Residue Swaps in a Minibinder Against a DUF1569 Domain-Containing Protein

The target is a DUF1569 domain-containing protein from a Flavobacteriales bacterium, and the sequence used here may be only one domain of it. The binder is a minibinder of 65 residues. Every structure and every verdict on binding below was computed, not measured, so whether any of these designs really binds is unknown.

Target sequence: MYLDSNNIEKYLKRLDENSFPKWGTLNPSQMLFHCNTFIEVSLGRKKMSFITRIFSRLFFRYLFLKYLNYIDFNINKFKRNSATLPIFKIFPKAIDLDNEKKRLIKIYKKVEEINTDNVIHQMYGQISSLELKKLVRFHTSYHFNQFGLFS

Starting binder sequence: MTEKEKEVLLDVVTIAVMFYLADRFFGIPYNFEALKDFFKAFGKKNGFDYTDEDLDEEVEKYLKN

Modelled complex:
Amino acid sequence: MYLDSNNIEKYLKRLDENSFPKWGTLNPSQMLFHCNTFIEVSLGRKKMSFITRIFSRLFFRYLFLKYLNYIDFNINKFKRNSATLPIFKIFPKAIDLDNEKKRLIKIYKKVEEINTDNVIHQMYGQISSLELKKLVRFHTSYHFNQFGLFS
Amino acid sequence: MTEKEKEVLLDVVTIAVMFYLADRFFGIPYNFEALKDFFKAFGKKNGFDYTDEDLDEEVEKYLKN
């Protein structure tokens, strides 16, 4: 499955408030908020603290990115029920599912439209725009699969 | 807990989760008790008294995603 801005809305239509995850503890609105937050941090729209950026670049740049390339960004080879950084799991008291769908459709397309050679990622440091797109697609696809949206 | 205390706690928990992930994916062992001792000392330097239980409970929130 190749998640892009042309098909993402089709898959999101399968998600409603009663959808259940195959693993983990997220509900549908939290999952979309989590995906949107990852992209916002990736685009610099939401800031990580200075010290967590330093540690993140040591781990994510030099270990985790190499691992993702080794598995060819294949969500089926990635361990389920993995940990996430706190910034991605701090949820507001109420989350509007339809709002998060609209946000994700819009911001996912913005990532695909990036055409610079390199970007600065708060977690990964300097990476190619292709790597940024792969990271966003991987993360979003992992959570879409978590909720059975590809099946 | 004050907002400053929460911010520092989130920073230390973020680092702890990264160590957890390094072990989980790459087998890079870490001494979680020593790491907690460091975080408690860091909290104390900033005027906060985090317990082992505070750190354990907060880290647990982020381990299943």
């Amino acid at each position: 499955m190749y998640l892009d801005s042309n098909n993402i809305e089709k898959y999101l239509k399968r998600l409603d408030e009663n959808s259940f995850p195959k693993w983990g503890t997220l509900n549908p609105s939290q999952m979309l908020f989590h995906c949107n937050t990852f992209i916002e941090v990736s685009l610099g729209r939401k800031k990580m603290s200075f010290i967590t950026r330093i540690f993140s670049r040591l781990f994510f740049r030099y270990l985790f990115l190499k691992y993702l390339n080794y598995i060819d960004f294949n969500i089926n080879k990635f361990k389920r029920n993995s940990a996430t950084l706190p910034i991605f799991k701090i949820f507001p008291k109420a989350i509007d599912l339809d709002n998060e769908k609209k946000r994700l459709i819009k911001i996912y397309k913005k990532v695909e439209e990036i055409n610079t050679d390199n970007v600065i990622h708060q977690m990964y440091g300097q990476i190619s725009s292709l790597e940024l797109k792969k990271l966003v697609r991987f993360h979003t696809s992992y959570h879409f699969n978590q909720f059975g949206l590809f099946s | 807990m004050t907002e400053k205390e929460k911010e520092v706690l989130l920073d230390v928990v973020t680092i702890a989760v990264m160590f957890y992930l390094a072990d989980r994916f790459f087998g890079i062992p870490y001494n979680f008790e020593a790491l907690k001792d460091f975080f408690k000392a860091f909290g104390k330097k900033n005027g906060f008294d985090y317990t082992d239980e505070d750190l354990d409970e907060e880290v647990e929130k982020y381990l299943k995603n």

In the model, the starting binder laid its first helix across the target, while the end of its third helix and the short tail after it made a second, smaller area of contact. Three regions of the target received them. The first was a greasy helical surface made by the target's F55, F59, F60, L63, F64 and Y67. The second was a loop running from the target's F78 to L85, with P86 and K89 just beyond it. The third was a more polar patch around the target's S49, I51 and T52.

Along the binder's first helix, D11 hydrogen-bonded to the target's S49, M18 and F26 sat against the phenylalanines, and F25 lay among F64, Y67, F78, K79 and S82. At the other end, the binder's Y62 and N65 paired backbone to backbone with the target's T84 and S82, and the N65 side chain also hydrogen-bonded to H34 and H143. In each step below, swaps were made on the best design so far, called the template. A swap was carried forward only if it outranked that template.

The first step was T14->S, in the middle of the binder's first helix. By the score it was far superior, and it became the new template. T14 had touched the target's T52, L85 and P86, whereas S14 kept only T52. Nearby, L10 picked up P86, M18 reached F59, and D11 now hydrogen-bonded to T52 as well as S49. Serine is smaller than threonine, so it may have let its neighbours settle closer, though that is an inference.

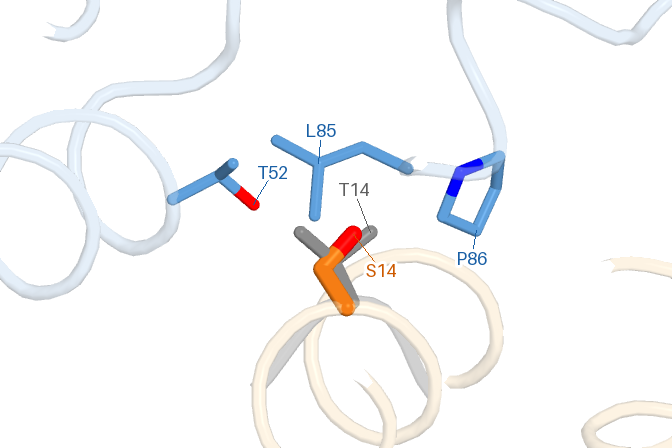
Close-up of T14->S on the binder, with the old side chain in gray, the new one in orange and the target's T52, L85 and P86 in blue. These views use one predicted model apiece and draw its polar contacts as dashes; only those that persist from model to model count as bonds in the text.

Next came D11->T, one helical turn before S14. Predicted affinity was lower, and the template stayed as it was. D11 had hydrogen-bonded to the target's S49 and T52 while resting against I51; T11 kept only the I51 contact. Threonine is polar but carries no charge, and the likely cost was the loss of both hydrogen bonds.

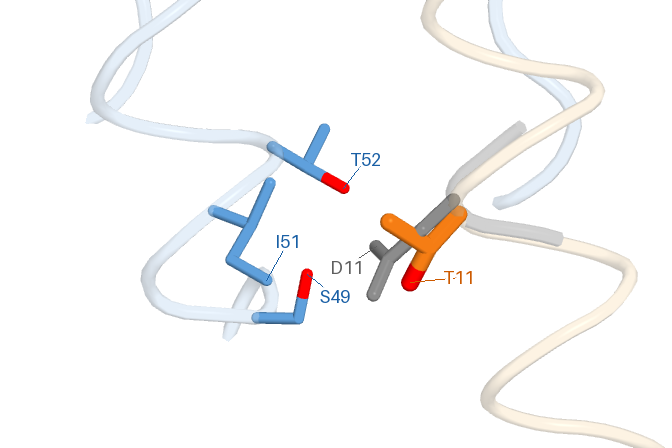
Close-up of D11->T on the binder, with the target's S49, I51 and T52.

The third step, K64->Q, fell in the tail, next to the last residue. It was inferior by the score and was dropped. The backbone of K64 had paired with the backbone of the target's S82. In the model of Q64 that pairing was gone, replaced by a hydrogen bond from the binder's backbone to K89. The lost pairing with the loop may explain the drop, since the lysine side chain itself had no listed contact to lose.

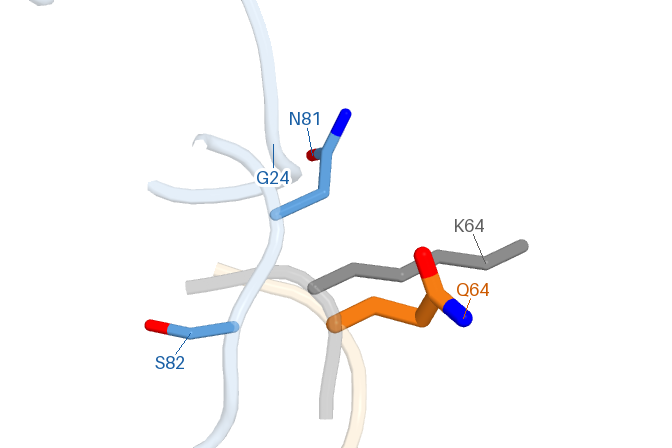
Close-up of K64->Q on the binder, with the target's G24, N81 and S82.

Two swaps were then made together, Y20->F/N65->A. The pair was expected to reduce affinity, and the template was kept. F20 still touched the target's A83, just as Y20 had. At the tail the change was greater: N65 had bonded to H34, H143, S82 and Y142 and rested on A83 and T84, while A65 had only glancing contact with N81, S82, T84 and K89. Alanine's tiny side chain can fill little space and cannot hydrogen-bond, which may be why the pair fell, but the two swaps were not tested apart.

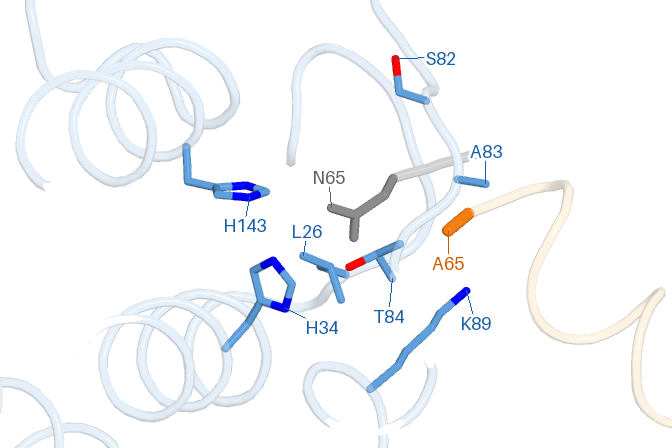
Close-up of N65->A on the binder, with the target's L26, H34, S82, A83, T84, K89 and H143.

Another pair followed, F26->L/N65->V, at the far end of the first helix and at the tail. Predicted affinity was higher, and both swaps entered the template. L26 kept the target's L63 and Y67 but gave up F59 and F64. V65 lost the side-chain hydrogen bonds to H34 and H143, yet held its backbone bonds to S82 and Y142 and its contacts with A83 and T84. K64 also gained a backbone pairing with the target's T25. On paper more contacts were lost than won at the two swapped positions, so the contacts do not clearly explain the gain, and neither swap can be credited alone.

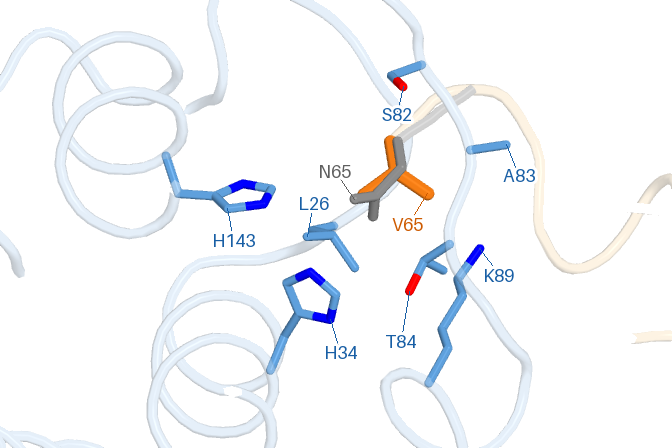
Close-up of N65->V on the binder, with the target's L26, H34, S82, A83, T84, K89 and H143.

F25->H changed the residue just before L26. This design was superior by the score and became the template. H25 still lay against the target's F64, Y67, F78 and K79, and where F25 had merely touched S82, H25 hydrogen-bonded to it. Histidine is both aromatic and polar, which plausibly suits a spot where greasy rings meet a polar loop.

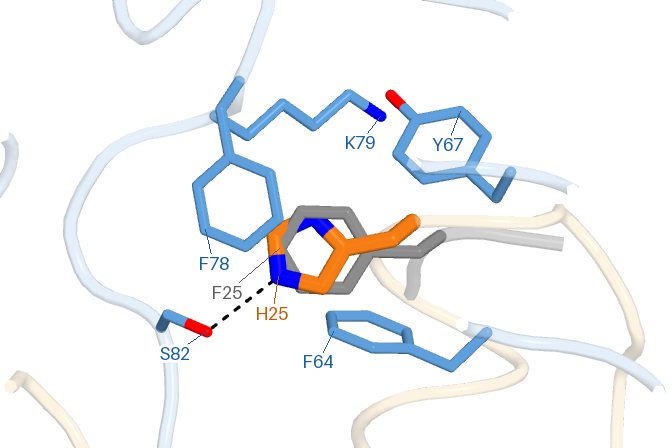
Close-up of F25->H on the binder, with the target's F64, Y67, F78, K79 and S82.

In the following step, V8->L, the swap sat near the start of the first helix. It was expected to reduce affinity, so the template did not change. Neither V8 nor L8 had a steady contact with the target. The only recorded difference was elsewhere, where the binder's Y62 lost its touch on T84, and that is too little to explain the result.

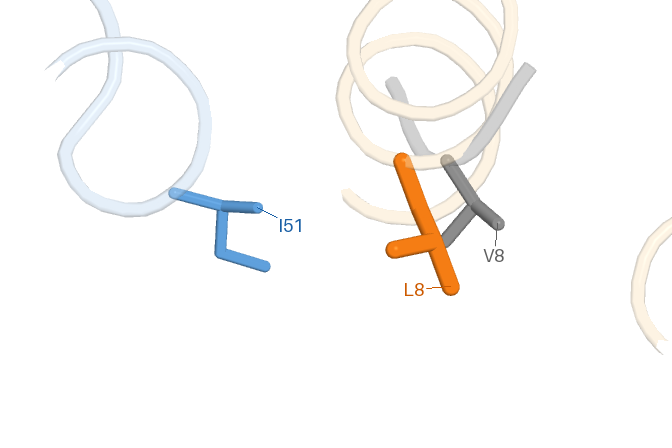
Close-up of V8->L on the binder, with the target's I51.

M18->F replaced a flexible side chain at the centre of the interface with a rigid aromatic one. Predicted affinity was lower, and M18 was retained. Both residues touched the same five target residues, F55, S56, F59, F60 and L85. The losses were at a distance, where S14 let go of T52 and Y62 let go of T84. A bulky ring may be harder to fit here without disturbing its surroundings, but the direct contacts do not show it.

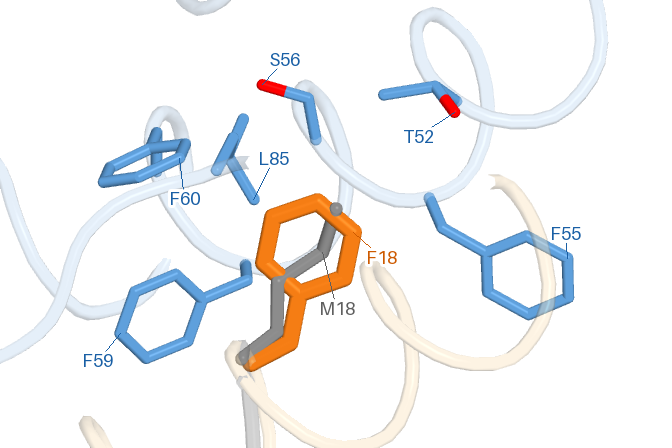
Close-up of M18->F on the binder, with the target's T52, F55, S56, F59, F60 and L85.

A22->P came next, within the first helix. By the score it was far inferior, and it was not carried forward. A22 had rested on the target's F59, while with P22 the modelling gave no placement that could be trusted, so there are no new contacts to compare. Proline is well known to disrupt the middle of a helix, and this helix carries most of the interface.

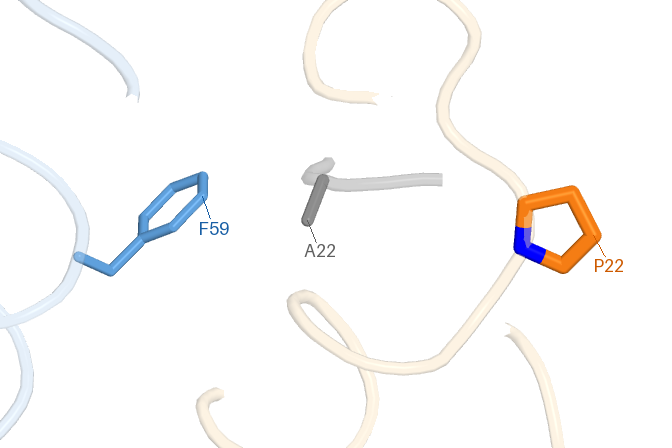
Close-up of A22->P on the binder, laid onto the earlier design's pose, with the target's F59.

The next step paired L21->M/R24->Y. It scored about the same as the template, which was left unchanged. M21 kept the target's F59, F60 and A83 and added F64. Y24 lost the backbone hydrogen bond to K79, but its side chain still bonded to the backbone of R80 and N81, as R24's had, and it also touched S82. Small gains and losses may have offset each other, since V17 and H25 gave up some contacts too.

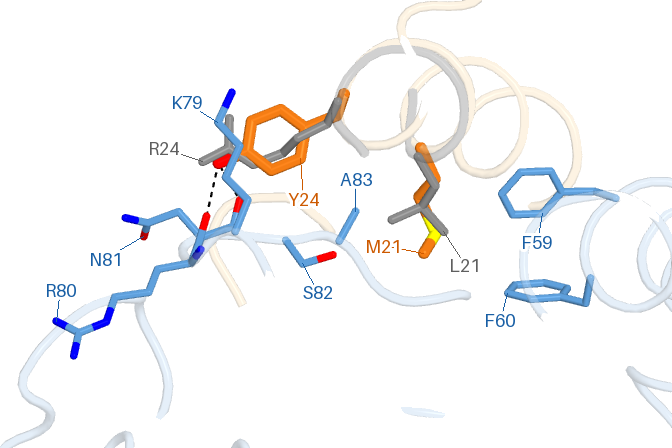
Close-up of L21->M and R24->Y on the binder, with the target's F59, F60, K79, R80, N81, S82 and A83.

H25->F/I28->K was another double swap, returning phenylalanine to position 25 and placing a charge just past the helix. The pair was expected to reduce affinity greatly, and it was rejected. F25 held only the target's Y67, losing F64, F78, K79 and the hydrogen bond to S82. I28 had barely grazed L63, and K28 had no steady contact. Losing the polar partner for S82 fits the earlier gain from histidine, though the lysine may share the blame.

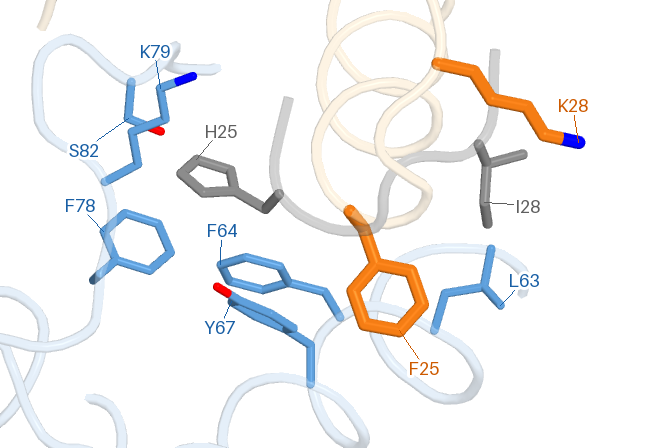
Close-up of H25->F and I28->K on the binder, with the target's L63, F64, Y67, F78, K79 and S82.

L26->A then trimmed the neighbouring side chain. Predicted affinity was far lower, and L26 stayed. The leucine had rested against the target's L63 and Y67; with alanine, no reliable pose came out of the modelling. A likely reason is that alanine is too small to cover this greasy patch.

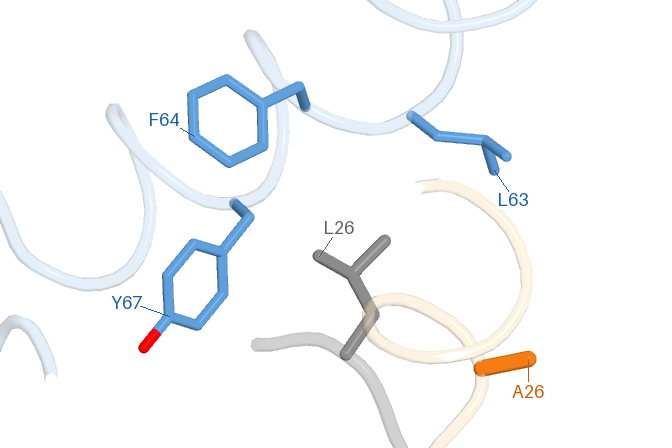
Close-up of L26->A on the binder, laid onto the earlier design's pose, with the target's L63, F64 and Y67.

Y62->W, near the end of the third helix, was far inferior by the score, and the template stood. W62 kept the backbone pairing with the target's T84 and its contacts with P86 and K89, and it exchanged the side-chain contact on T84 for one on I90. Several neighbours even gained contacts. The contact list therefore gives no reason for so large a drop; tryptophan's greater bulk is only a possible one.

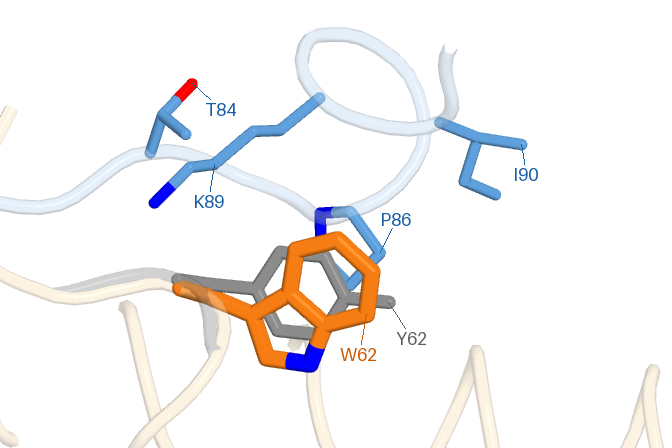
Close-up of Y62->W on the binder, with the target's T84, P86, K89 and I90.

L21->Y tested position 21 by itself. It was expected to reduce affinity and was not kept. Y21 still touched the target's F59, F60 and A83 and even added a side-chain hydrogen bond to the backbone of A83, while V17 lost its own contact there. The extra bond evidently did not pay for itself, perhaps because a polar hydroxyl is less at home beside phenylalanines.

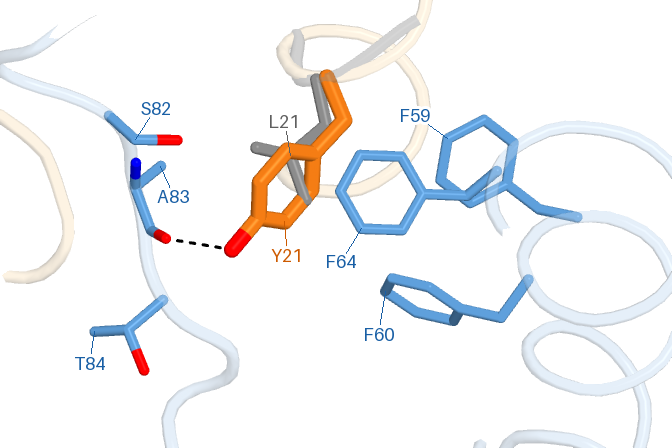
Close-up of L21->Y on the binder, with the target's F59, F60, F64, S82, A83 and T84.

D11->V returned to the polar patch. Predicted affinity was lower, and D11 remained. As with threonine, V11 kept the target's I51 but lost the hydrogen bonds to S49 and T52. Valine cannot replace them with its side chain, which is the probable cost.

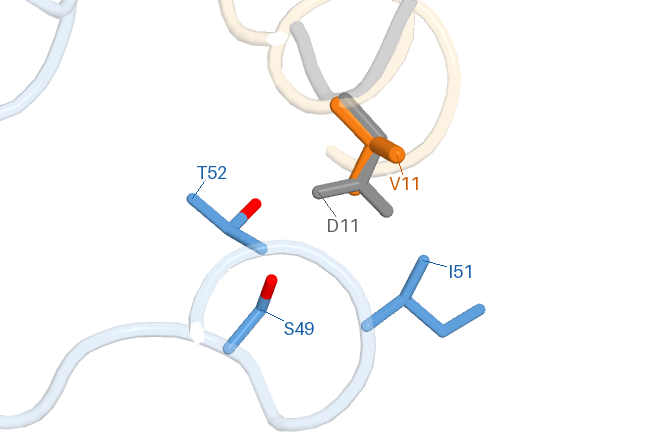
Close-up of D11->V on the binder, with the target's S49, I51 and T52.

E3->K/R24->Y combined a charge reversal near the binder's start with a tyrosine seen before. The pair was far inferior by the score, so neither swap was adopted. E3 had no steady contact with the target, while R24 had bonded to K79, R80 and N81. Neither new residue could be placed with confidence. Y24 had been tolerated alongside M21, which points towards E3->K, but neither swap was tested alone and the contacts cannot settle it.

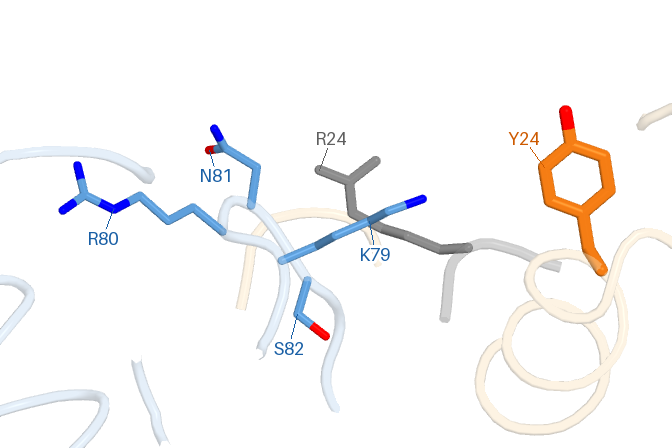
Close-up of R24->Y on the binder, laid onto the earlier design's pose, with the target's K79, R80, N81 and S82.

K64->M went back to the tail. Its predicted affinity was about the same, and the template was not replaced. M64 preserved the backbone pairing with the target's T25 and S82 and added a contact with N81. That agrees with the reading that the backbone matters most at this position, since glutamine had lost the S82 pairing.

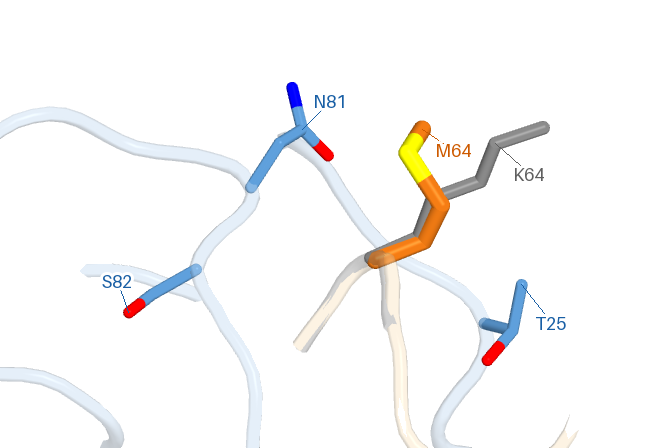
Close-up of K64->M on the binder, with the target's T25, N81 and S82.

L10->F/L21->K altered two positions on the first helix. The pair was expected to reduce affinity greatly and went no further. L10 had touched the target's P86, and L21 had covered F59, F60 and A83; neither replacement had a dependable pose. A charged lysine facing phenylalanines is a plausible problem, but the larger ring at position 10 could also have contributed.

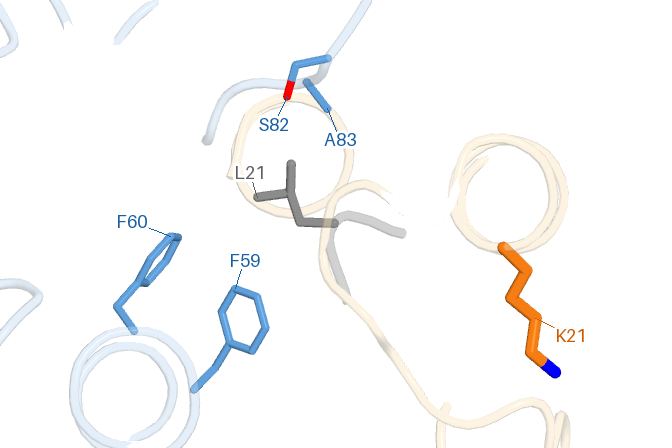
Close-up of L21->K on the binder, laid onto the earlier design's pose, with the target's F59, F60, S82 and A83.

L21->H tried a polar ring at the same place. It was inferior by the score, and L21 held its position. H21 kept the target's F59 and A83 and hydrogen-bonded to the backbone of A83, but it lost F60, and V65 lost its contact with A83. Here, as with tyrosine, a new hydrogen bond did not make up for a less greasy side chain.

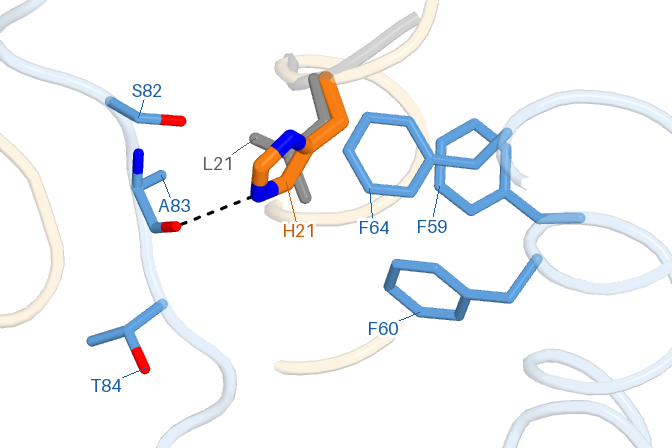
Close-up of L21->H on the binder, with the target's F59, F60, F64, S82, A83 and T84.

That was the last step, and the best design overall was the template set by F25->H. It carries four swaps from the start, T14->S, F25->H, F26->L and N65->V. By the score it is far superior to the starting design, and its modelled interface is a confident one.

Final binder sequence: MTEKEKEVLLDVVSIAVMFYLADRHLGIPYNFEALKDFFKAFGKKNGFDYTDEDLDEEVEKYLKV

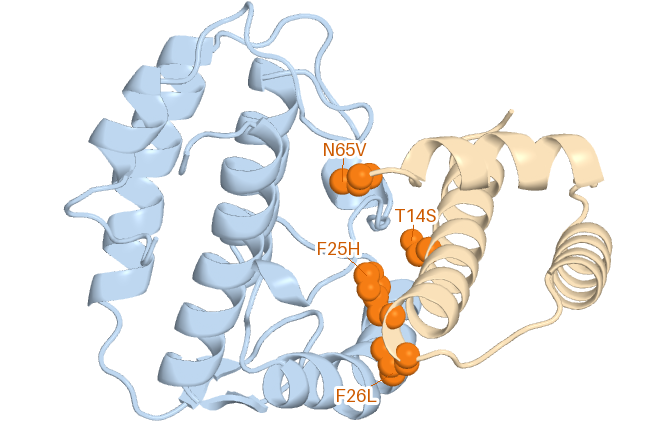
The whole final complex, with the target in pale blue, the binder in pale orange and the side chains that differ from the start as orange spheres.

Taken together, the predictions favor a binder whose first helix covers the target's F55 to Y67 surface with well-fitted, greasy side chains. M18 and L21 do much of this work. Phenylalanine at 18 scored lower, and at 21 tyrosine and histidine did too, even with an added hydrogen bond; methionine at 21 was tolerated, though only alongside R24->Y. Position 26 needs enough bulk to cover L63 and Y67: alanine was far worse, while leucine's advantage over phenylalanine was seen only together with N65->V. Position 22 should not be proline.

Polar groups are favored where the target itself turns polar. An aspartate at 11 suits S49 and T52, and both uncharged replacements lost those bonds and scored lower. Histidine at 25 suits the mix of aromatic rings and S82. At 14, small serine was strongly preferred to threonine.

At the other end, the predictions favor keeping the backbone pairing with the target's T84, S82 and T25. Y62 is better left alone, since tryptophan was far worse for reasons the contacts do not show. Position 64 seems to accept different side chains if its pairing survives, and valine served well at 65, although it was tested only with F26->L. The broader lesson is that counting contacts is not enough: some swaps that kept or added them still scored lower, and T14->S gained most while touching less.